# Side-chain swaps in a minibinder against TagF

The target was the type VI secretion system-associated protein TagF, from Burkholderiaceae.

Target sequence: MSETGFFGKVRTHGDFVARRLPAAFIEPWDRSVQAGMLEARARYGAQWLTLYLNAPVWCFALGETLCGAAAWAGVLMPGVDRVGRYFPFTLARPVAPGLLANWLRGAQPWFEMAVELALSTLAPSFDLEGFGDQVRMLDGLDGERRAPWRYACACEGENNGVGLGECLATYTAVGDSLWWSEGSAAVEPTLRVATGLLDGPRFADLLDAARAPWKAAIALHRA

Starting binder sequence: MKITDVRYKLSYRQGSYEFFNYEGKIDGRWHKLLYARHKGISWVITYIDPETGDAYLRNDFVDIN

Predicted structure:
Amino acid sequence: MSETGFFGKVRTHGDFVARRLPAAFIEPWDRSVQAGMLEARARYGAQWLTLYLNAPVWCFALGETLCGAAAWAGVLMPGVDRVGRYFPFTLARPVAPGLLANWLRGAQPWFEMAVELALSTLAPSFDLEGFGDQVRMLDGLDGERRAPWRYACACEGENNGVGLGECLATYTAVGDSLWWSEGSAAVEPTLRVATGLLDGPRFADLLDAARAPWKAAIALHRA
Amino acid sequence: MKITDVRYKLSYRQGSYEFFNYEGKIDGRWHKLLYARHKGISWVITYIDPETGDAYLRNDFVDIN
Repeated sequence: MSETGFFGKVRTHGDFVARRLPAAFIEPWDRSVQAGMLEARARYGAQWLTLYLNAPVWCFALGETLCGAAAWAGVLMPGVDRVGRYFPFTLARPVAPGLLANWLRGAQPWFEMAVELALSTLAPSFDLEGFGDQVRMLDGLDGERRAPWRYACACEGENNGVGLGECLATYTAVGDSLWWSEGSAAVEPTLRVATGLLDGPRFADLLDAARAPWKAAIALHRA
Repeated sequence: MKITDVRYKLSYRQGSYEFFNYEGKIDGRWHKLLYARHKGISWVITYIDPETGDAYLRNDFVDIN
């Protein structure tokens, strides 16, 4: 049984695609994203679509209780379906309760590949059935190797300059979510922490500079 | 498709992908374009029709003039 699934809109299909994600993940996630998309449209008005289409890939980690009993890790990026409807594309896998912090320390190869796979859905050669097979290859990247993370936290105090994996482990908590990105034209590289799944304002912050208060917001720099 | 009179460029990377935003003319009309490059292959992901504001998917490769 593959542990990584996906949900959202891809260029080859006219409806949502979903594979290997339980209702305990999809239902709260879909509600959060729907509310976020509504807020983004309201906040950004005429510029919303340009910001949405240029939004970076965001990596995330969800503490226990947010989407059922498991913790979760994944990536989120802009999605558009075959008929031009917008909804983000998500890759996600469960992480056993209690193990998220330690899993994140060693997860750099998993997230690197997950970002590449998510971005590949934008390519003209994208094929959904072949993609489903490629996603299973993420399961082999959860080995014990600890590759150096390419980003480090830029913050005050003892965490300044520590690699992103240790930083993520530090901010992990039950009921909190972590969000980080290499950034884009409108978004600087950052790690953000929220209580719960994202509400509308914090989801809209993923498309541009943050306006809402976050539980934590840490600049990232290339290590 | 032929894009001319390119007026604005902004680029950034995500993973192994490069992304570019242009404004350019298609059939004499200005458009906003999101364009990607990966492993030497380039394509328009989408463009925004200036009259309607609608975004359209593209499956073609284009040269930016």

Every structure and every effect on binding described here was predicted by computation, and none was measured.

## The binder's loop at position 16 and its central strands

The first mutant, S16->M, was predicted to bind far more weakly than the starting design and was set aside. Binder S16 sat in a loop and hydrogen-bonded to target E116 through both its backbone and its side chain. Methionine is longer and has no hydroxyl to offer a carboxylate, so it probably disrupted this close polar fit. The mutant could not be placed reliably on the target, leaving its own contacts unknown.

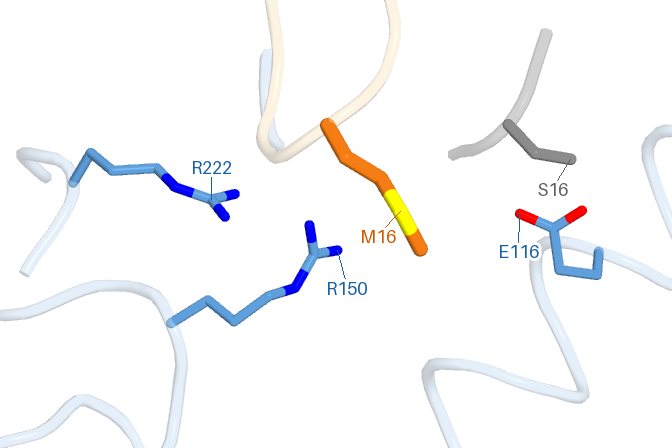
S16->M laid onto the starting design's pose near target E116, R150 and R222, with the old side chain gray, the new one orange and target residues blue. Here and below, any dashes link polar atoms that lie close in one sampled model; some don't hold up in repeat predictions, and the text doesn't count them.

The triple swap L34->F/I45->L/R58->S was predicted to bind far more tightly and became the best design so far. On binder strand 3, L34 had touched target L53, and the broader phenylalanine also reached N54. On strand 4, L45 kept the isoleucine's contact with target L122 while adding packing and a backbone hydrogen bond to target R11. Loop position 58 held its backbone bond to R11 with either side chain. Fuller packing and the removal of a positive charge near R11 could both have helped, but this mutant did not separate them.

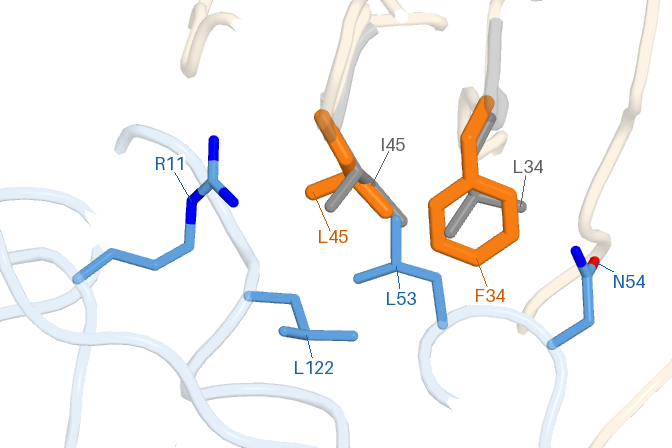
L34->F and I45->L with target R11, L53, N54 and L122.

Y35->I, made on that design, ranked higher and was also carried forward. Neither tyrosine nor isoleucine at this strand 3 position made a lasting contact with TagF, so the contacts did not explain the gain. Beta-branched residues such as isoleucine suit strands, which made an effect on the binder's own fold one possibility.

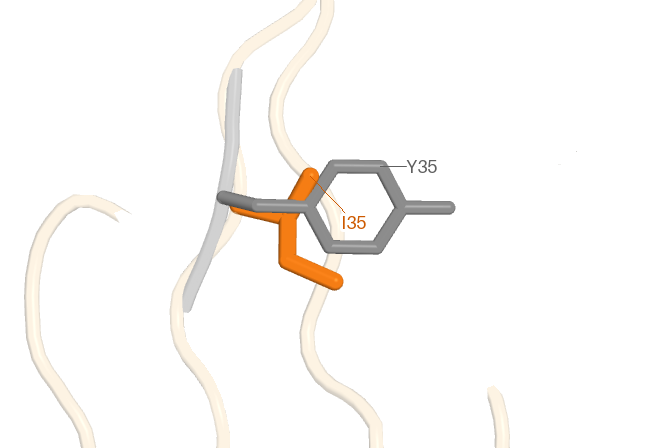
Y35->I, with no target residue close enough to be drawn.

R13->G/F34->Y/L57->Y was a poorer predicted binder than the best design so far and was dropped. Position 13 on strand 1 only grazed target G183 before and after, although glycine can loosen a strand. Binder Y34 kept the ring's contacts with target T50, L53 and N54 and added a hydrogen bond to T50. On strand 5, L57 had rested against target V80 and R82, whereas tyrosine lay against R11 instead. That lost packing or a more flexible strand may have outweighed the new bond.

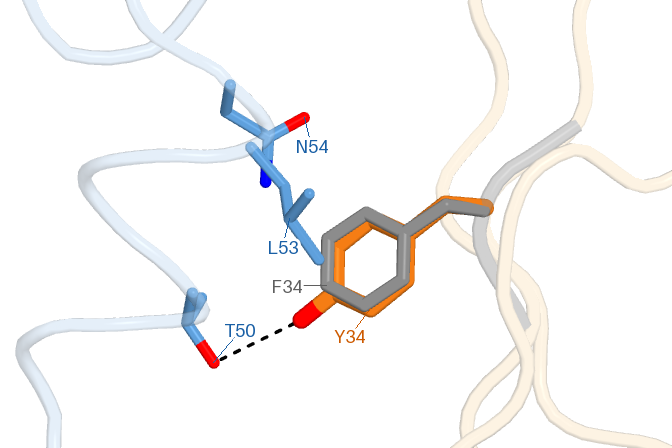
F34->Y with target T50, L53 and N54.

## The loop beside target P124

With N59->W, predicted binding stayed about the same, and the swap was not kept. In the loop after binder strand 5, N59 touched target P124, while tryptophan spread across R11, T12, A123 and P124. The wider footprint brought no clear benefit, perhaps because holding a bulky side chain on a loop cost as much as the packing returned.

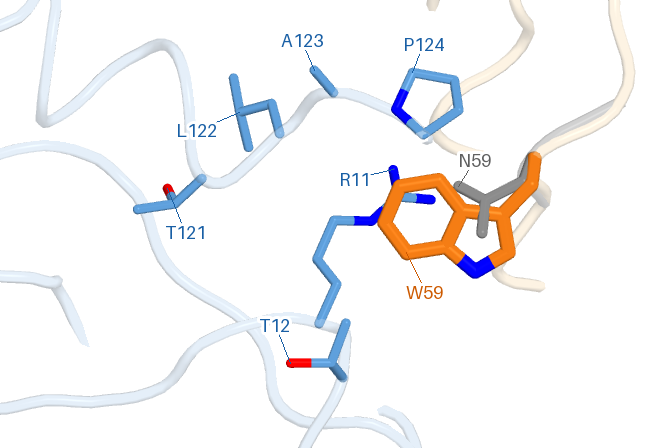
N59->W with target R11, T12 and the stretch from T121 to P124.

F61->E, farther along that loop, ranked about level with the best design so far, which stayed in place. The phenylalanine had leaned on target P124, and glutamate found no lasting partner. Aromatic rings often pair well with proline, but this pairing appeared to contribute little.

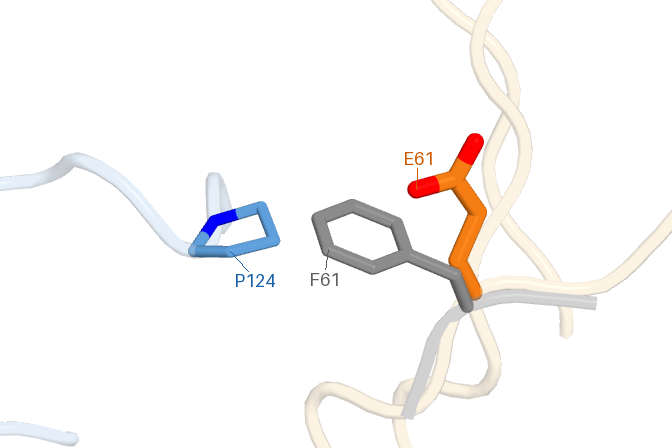
F61->E beside target P124.

## The aromatic residues of strands 1 and 2

Y12->G/V44->A/F61->L was predicted to destabilize the complex and was discarded. Binder Y12 on strand 1 had hydrogen-bonded to the backbone and side chain of target N54 and lain against N54, S184 and A185. Glycine did none of this. The other swaps removed a faint touch between V44 on strand 4 and target R11, and the contact of F61 with target P124.

Neighboring residues adjusted too. Binder S11 gained hydrogen bonds to target N54 and A185, and binder Q14 met target L119, while binder L10 and L45 lost their packing on target A185 and L122, respectively. Since position 61 had tolerated glutamate, the missing tyrosine was the likeliest cause of the decline, though it was not tested alone.

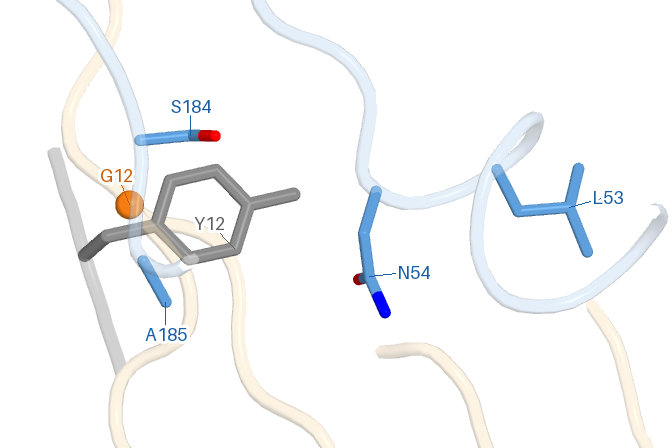
Y12->G with target L53, N54, S184 and A185.

The single swap F19->Y was expected to give a far weaker binder, so F19 stayed. On strand 2, either ring lay against target L119 and L122. Elsewhere, binder Y12 lost a hydrogen bond to target N54 and its contact with A185, while binder Q14 gained packing on target V57 and L119. The only chemical addition was a hydroxyl, which leucine side chains cannot hydrogen-bond to. It was probably costly to accommodate at this nonpolar patch and may have disturbed Y12.

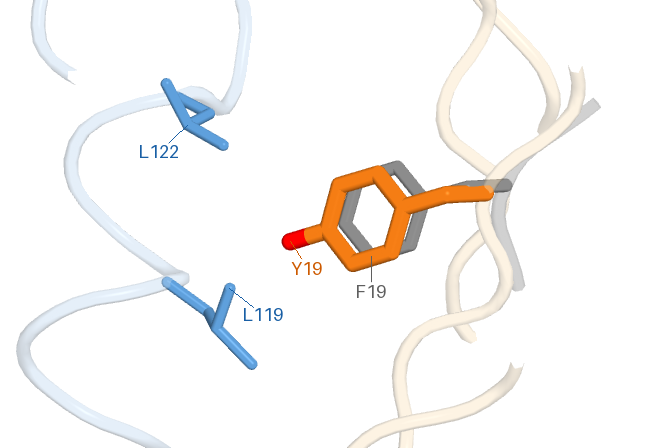
F19->Y against target L119 and L122.

## The surfaces around target P124, L49 and N54

N59->D left the ranking essentially unchanged and was not adopted. Aspartate touched target P124 just as the similarly shaped asparagine had. Together with the tryptophan mutant, this suggested that the loop position was fairly indifferent to both added bulk and negative charge.

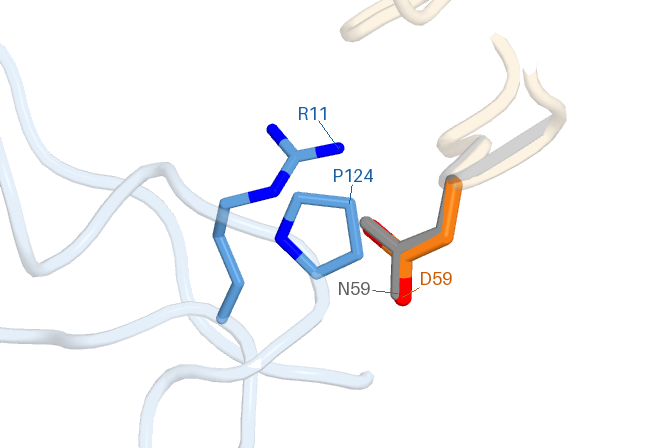
N59->D with target R11 and P124.

I48->F was predicted to bind about as tightly as the best design so far, and I48 was retained. On strand 4, isoleucine met target L49, and phenylalanine extended the contact to L53. Both offered a nonpolar surface to these leucines. Binder F34 and T46 already touched target L53, which may have left little to gain there.

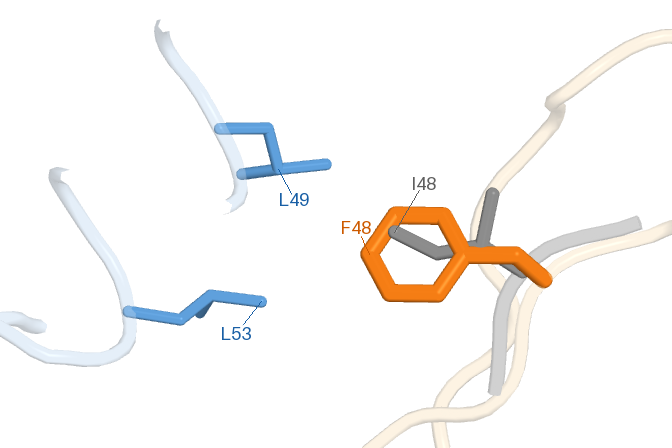
I48->F with target L49 and L53.

The mutant S16->G/N21->D/F34->Y ranked far lower and was not taken further. Glycine in the loop lost the hydrogen bonds that serine had made to target E116. On strand 2, D21 still bonded to target N54, while binder Y34 traded packing on target T50 for a hydrogen bond and stayed against L53 and N54.

Strand 1 contacts also shifted. Binder Y12 lost a bond to target N54 but gained one to the backbone of A55, along with packing on P56. Binder L10 and Y12 both left target A185, and binder Q14 packed against target V57. Losing the E116 bonds was a plausible main cause, given the methionine result, but the new charge at position 21 or the tyrosine could have contributed.

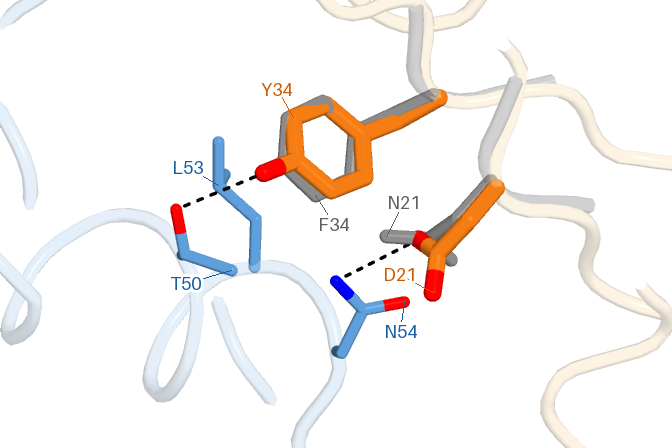
F34->Y and N21->D with target T50, L53 and N54.

## The nonpolar patches at target L122 to P124 and L53

W43->L was predicted to bind more weakly, and the tryptophan was kept. From strand 4, W43 had covered target L122, A123 and P124 and hydrogen-bonded to the backbone of L122. Leucine, which is smaller and has no side-chain donor, reached only P124. Binder N59 and F61 also lost touch with target P124, and binder K32 lost a bond to target T50. The indole seemed to suit this stretch by combining a broad face with an NH group.

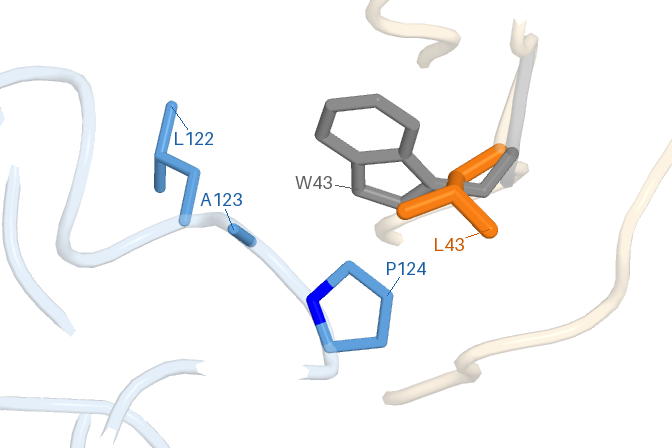
W43->L with target L122, A123 and P124.

F61->M was neither a better nor a poorer predicted binder and was not carried forward. Methionine, although nonpolar, did not maintain the ring's contact with target P124. As with glutamate, the design appeared able to do without it.

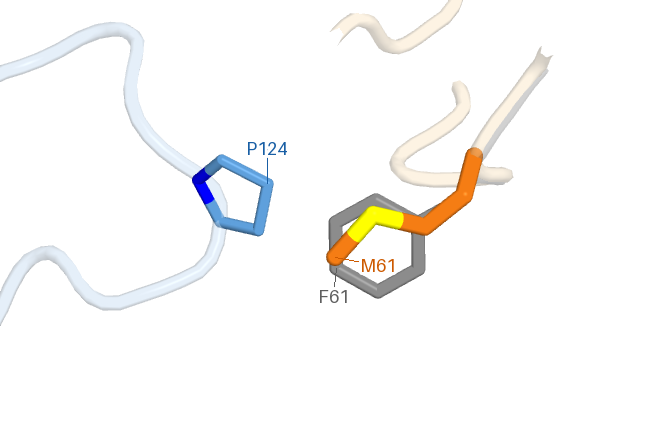
F61->M beside target P124.

F34->L, which restored the starting residue on strand 3, ranked about the same, and F34 remained. Leucine held on to target L53 but gave up T50 and N54. The ring's extra reach thus seemed dispensable, and the earlier large gain more likely came from I45->L, R58->S or both.

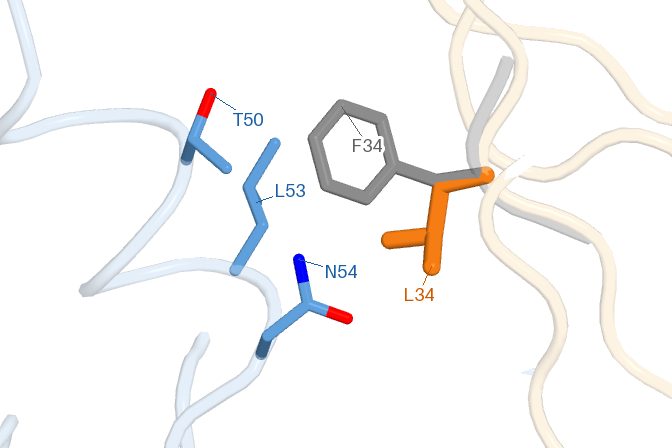
F34->L with target T50, L53 and N54.

L45->F made little difference to the predicted stability of the complex, so leucine stayed on strand 4. Phenylalanine lost the packing against target R11 and L122 but preserved the backbone hydrogen bond to R11. That bond, which the starting isoleucine lacked, may have mattered more than the side-chain contacts.

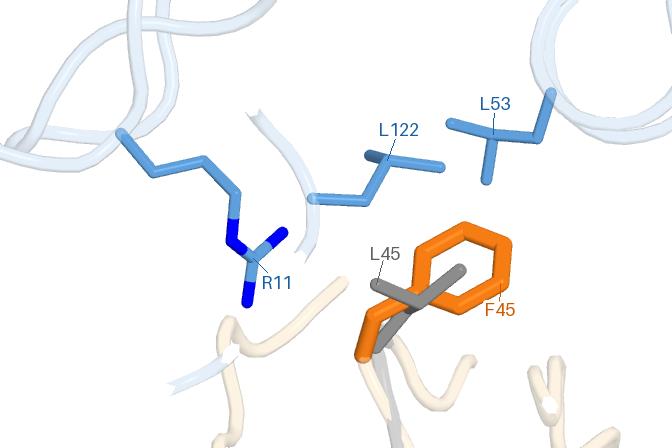
L45->F with target R11, L53 and L122.

## Along strands 1 and 3

V6->L was expected to make a stronger binder, and this mutant became the best design so far. Neither residue at this strand 1 position was in sustained contact with TagF, so the interface offered no explanation. The larger side chain might have improved packing within the binder.

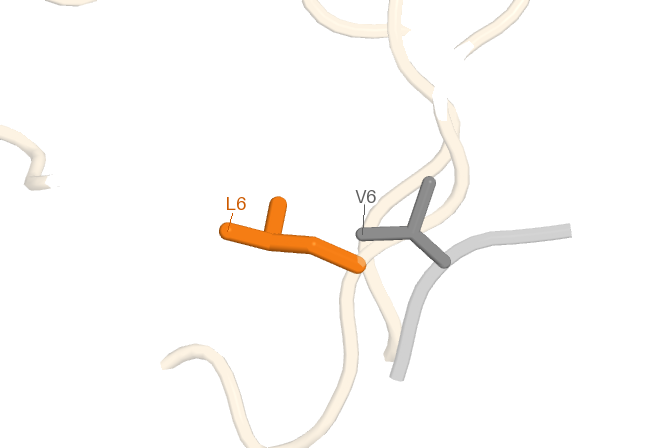
V6->L, with no target residue near enough to be shown.

On that design, Q14->I/F34->V/S58->E ranked lower and was set aside. Binder Q14 on strand 1 had touched target P56 and hydrogen-bonded to the backbone of V57, whereas isoleucine packed on P56, V57 and L119 without that bond. Binder V34 kept only target L53 among the ring's partners. In the loop, E58 lost the backbone bond to target R11 and only brushed it, despite their opposite charges. Binder I48 also gained contact with target L53, while binder L57 left target R82.

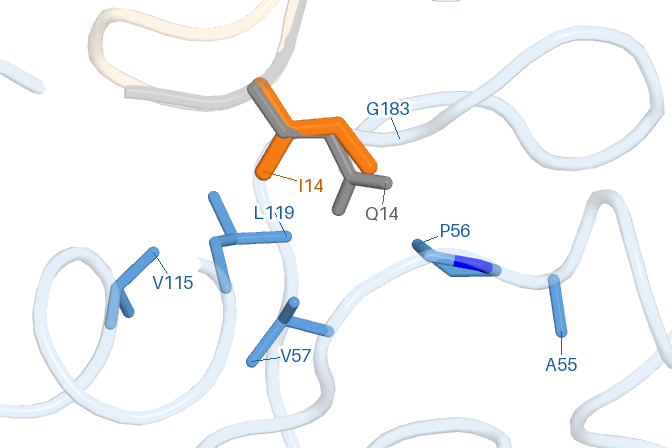
Q14->I among target residues including P56, V57 and L119.

Q14->I/K32->N/F34->I was predicted to bind about as well as the best design so far and did not replace it. Binder I14 again exchanged a hydrogen bond for nonpolar contact with target P56, V57 and L119. On strand 3, N32 gave up the lysine's marginal touch on target T50, and binder I34 met only target L53. Both mutants carried I14 and a smaller residue at position 34, so the comparison pointed to S58->E as the likelier liability in the previous one, without clearing valine.

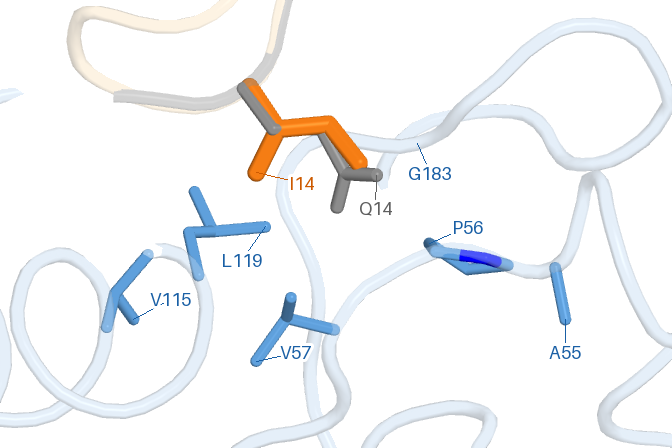
Q14->I with target A55, P56, V57, V115, L119 and G183.

## The whole interface

The best design overall carried V6->L/L34->F/Y35->I/I45->L/R58->S. It was predicted to bind far more tightly than the start, and its interface was modelled with confidence.

Final binder sequence: MKITDLRYKLSYRQGSYEFFNYEGKIDGRWHKLFIARHKGISWVLTYIDPETGDAYLSNDFVDIN

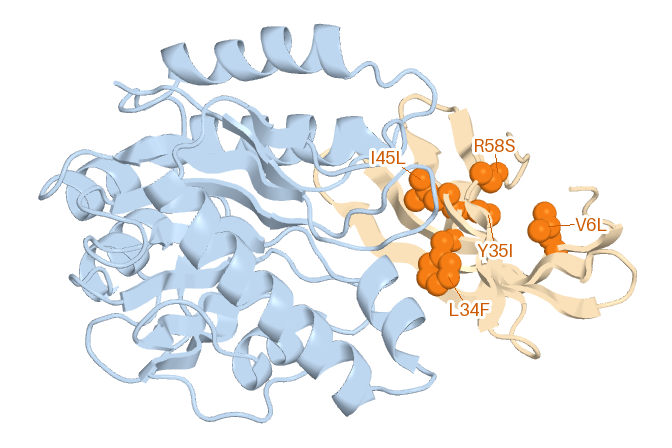
The final complex, with TagF pale blue, the binder pale orange and the side chains that differ from the start as orange spheres.

The predictions favored a binder with a small hydrogen-bonding serine at position 16 for target E116, a fully nonpolar phenylalanine at 19 for target L119 and L122, and a tryptophan at 43 across target L122 to P124. On less direct evidence, they also favored tyrosine at 12 against target N54, leucine at 57 against target V80 and R82, and backbone hydrogen bonds from positions 45 and 58 to target R11. Away from the interface, they preferred leucine at 6 and isoleucine at 35.

Binder positions 34, 45 and 48 accepted more than one nonpolar side chain, and loop positions 59 and 61 tolerated quite different chemistries, so extra contact alone was no guide to a higher rank. The changes to avoid were replacing S16, adding a hydroxyl to F19 and shrinking W43, and probably also putting glycine at 12 or glutamate at 58.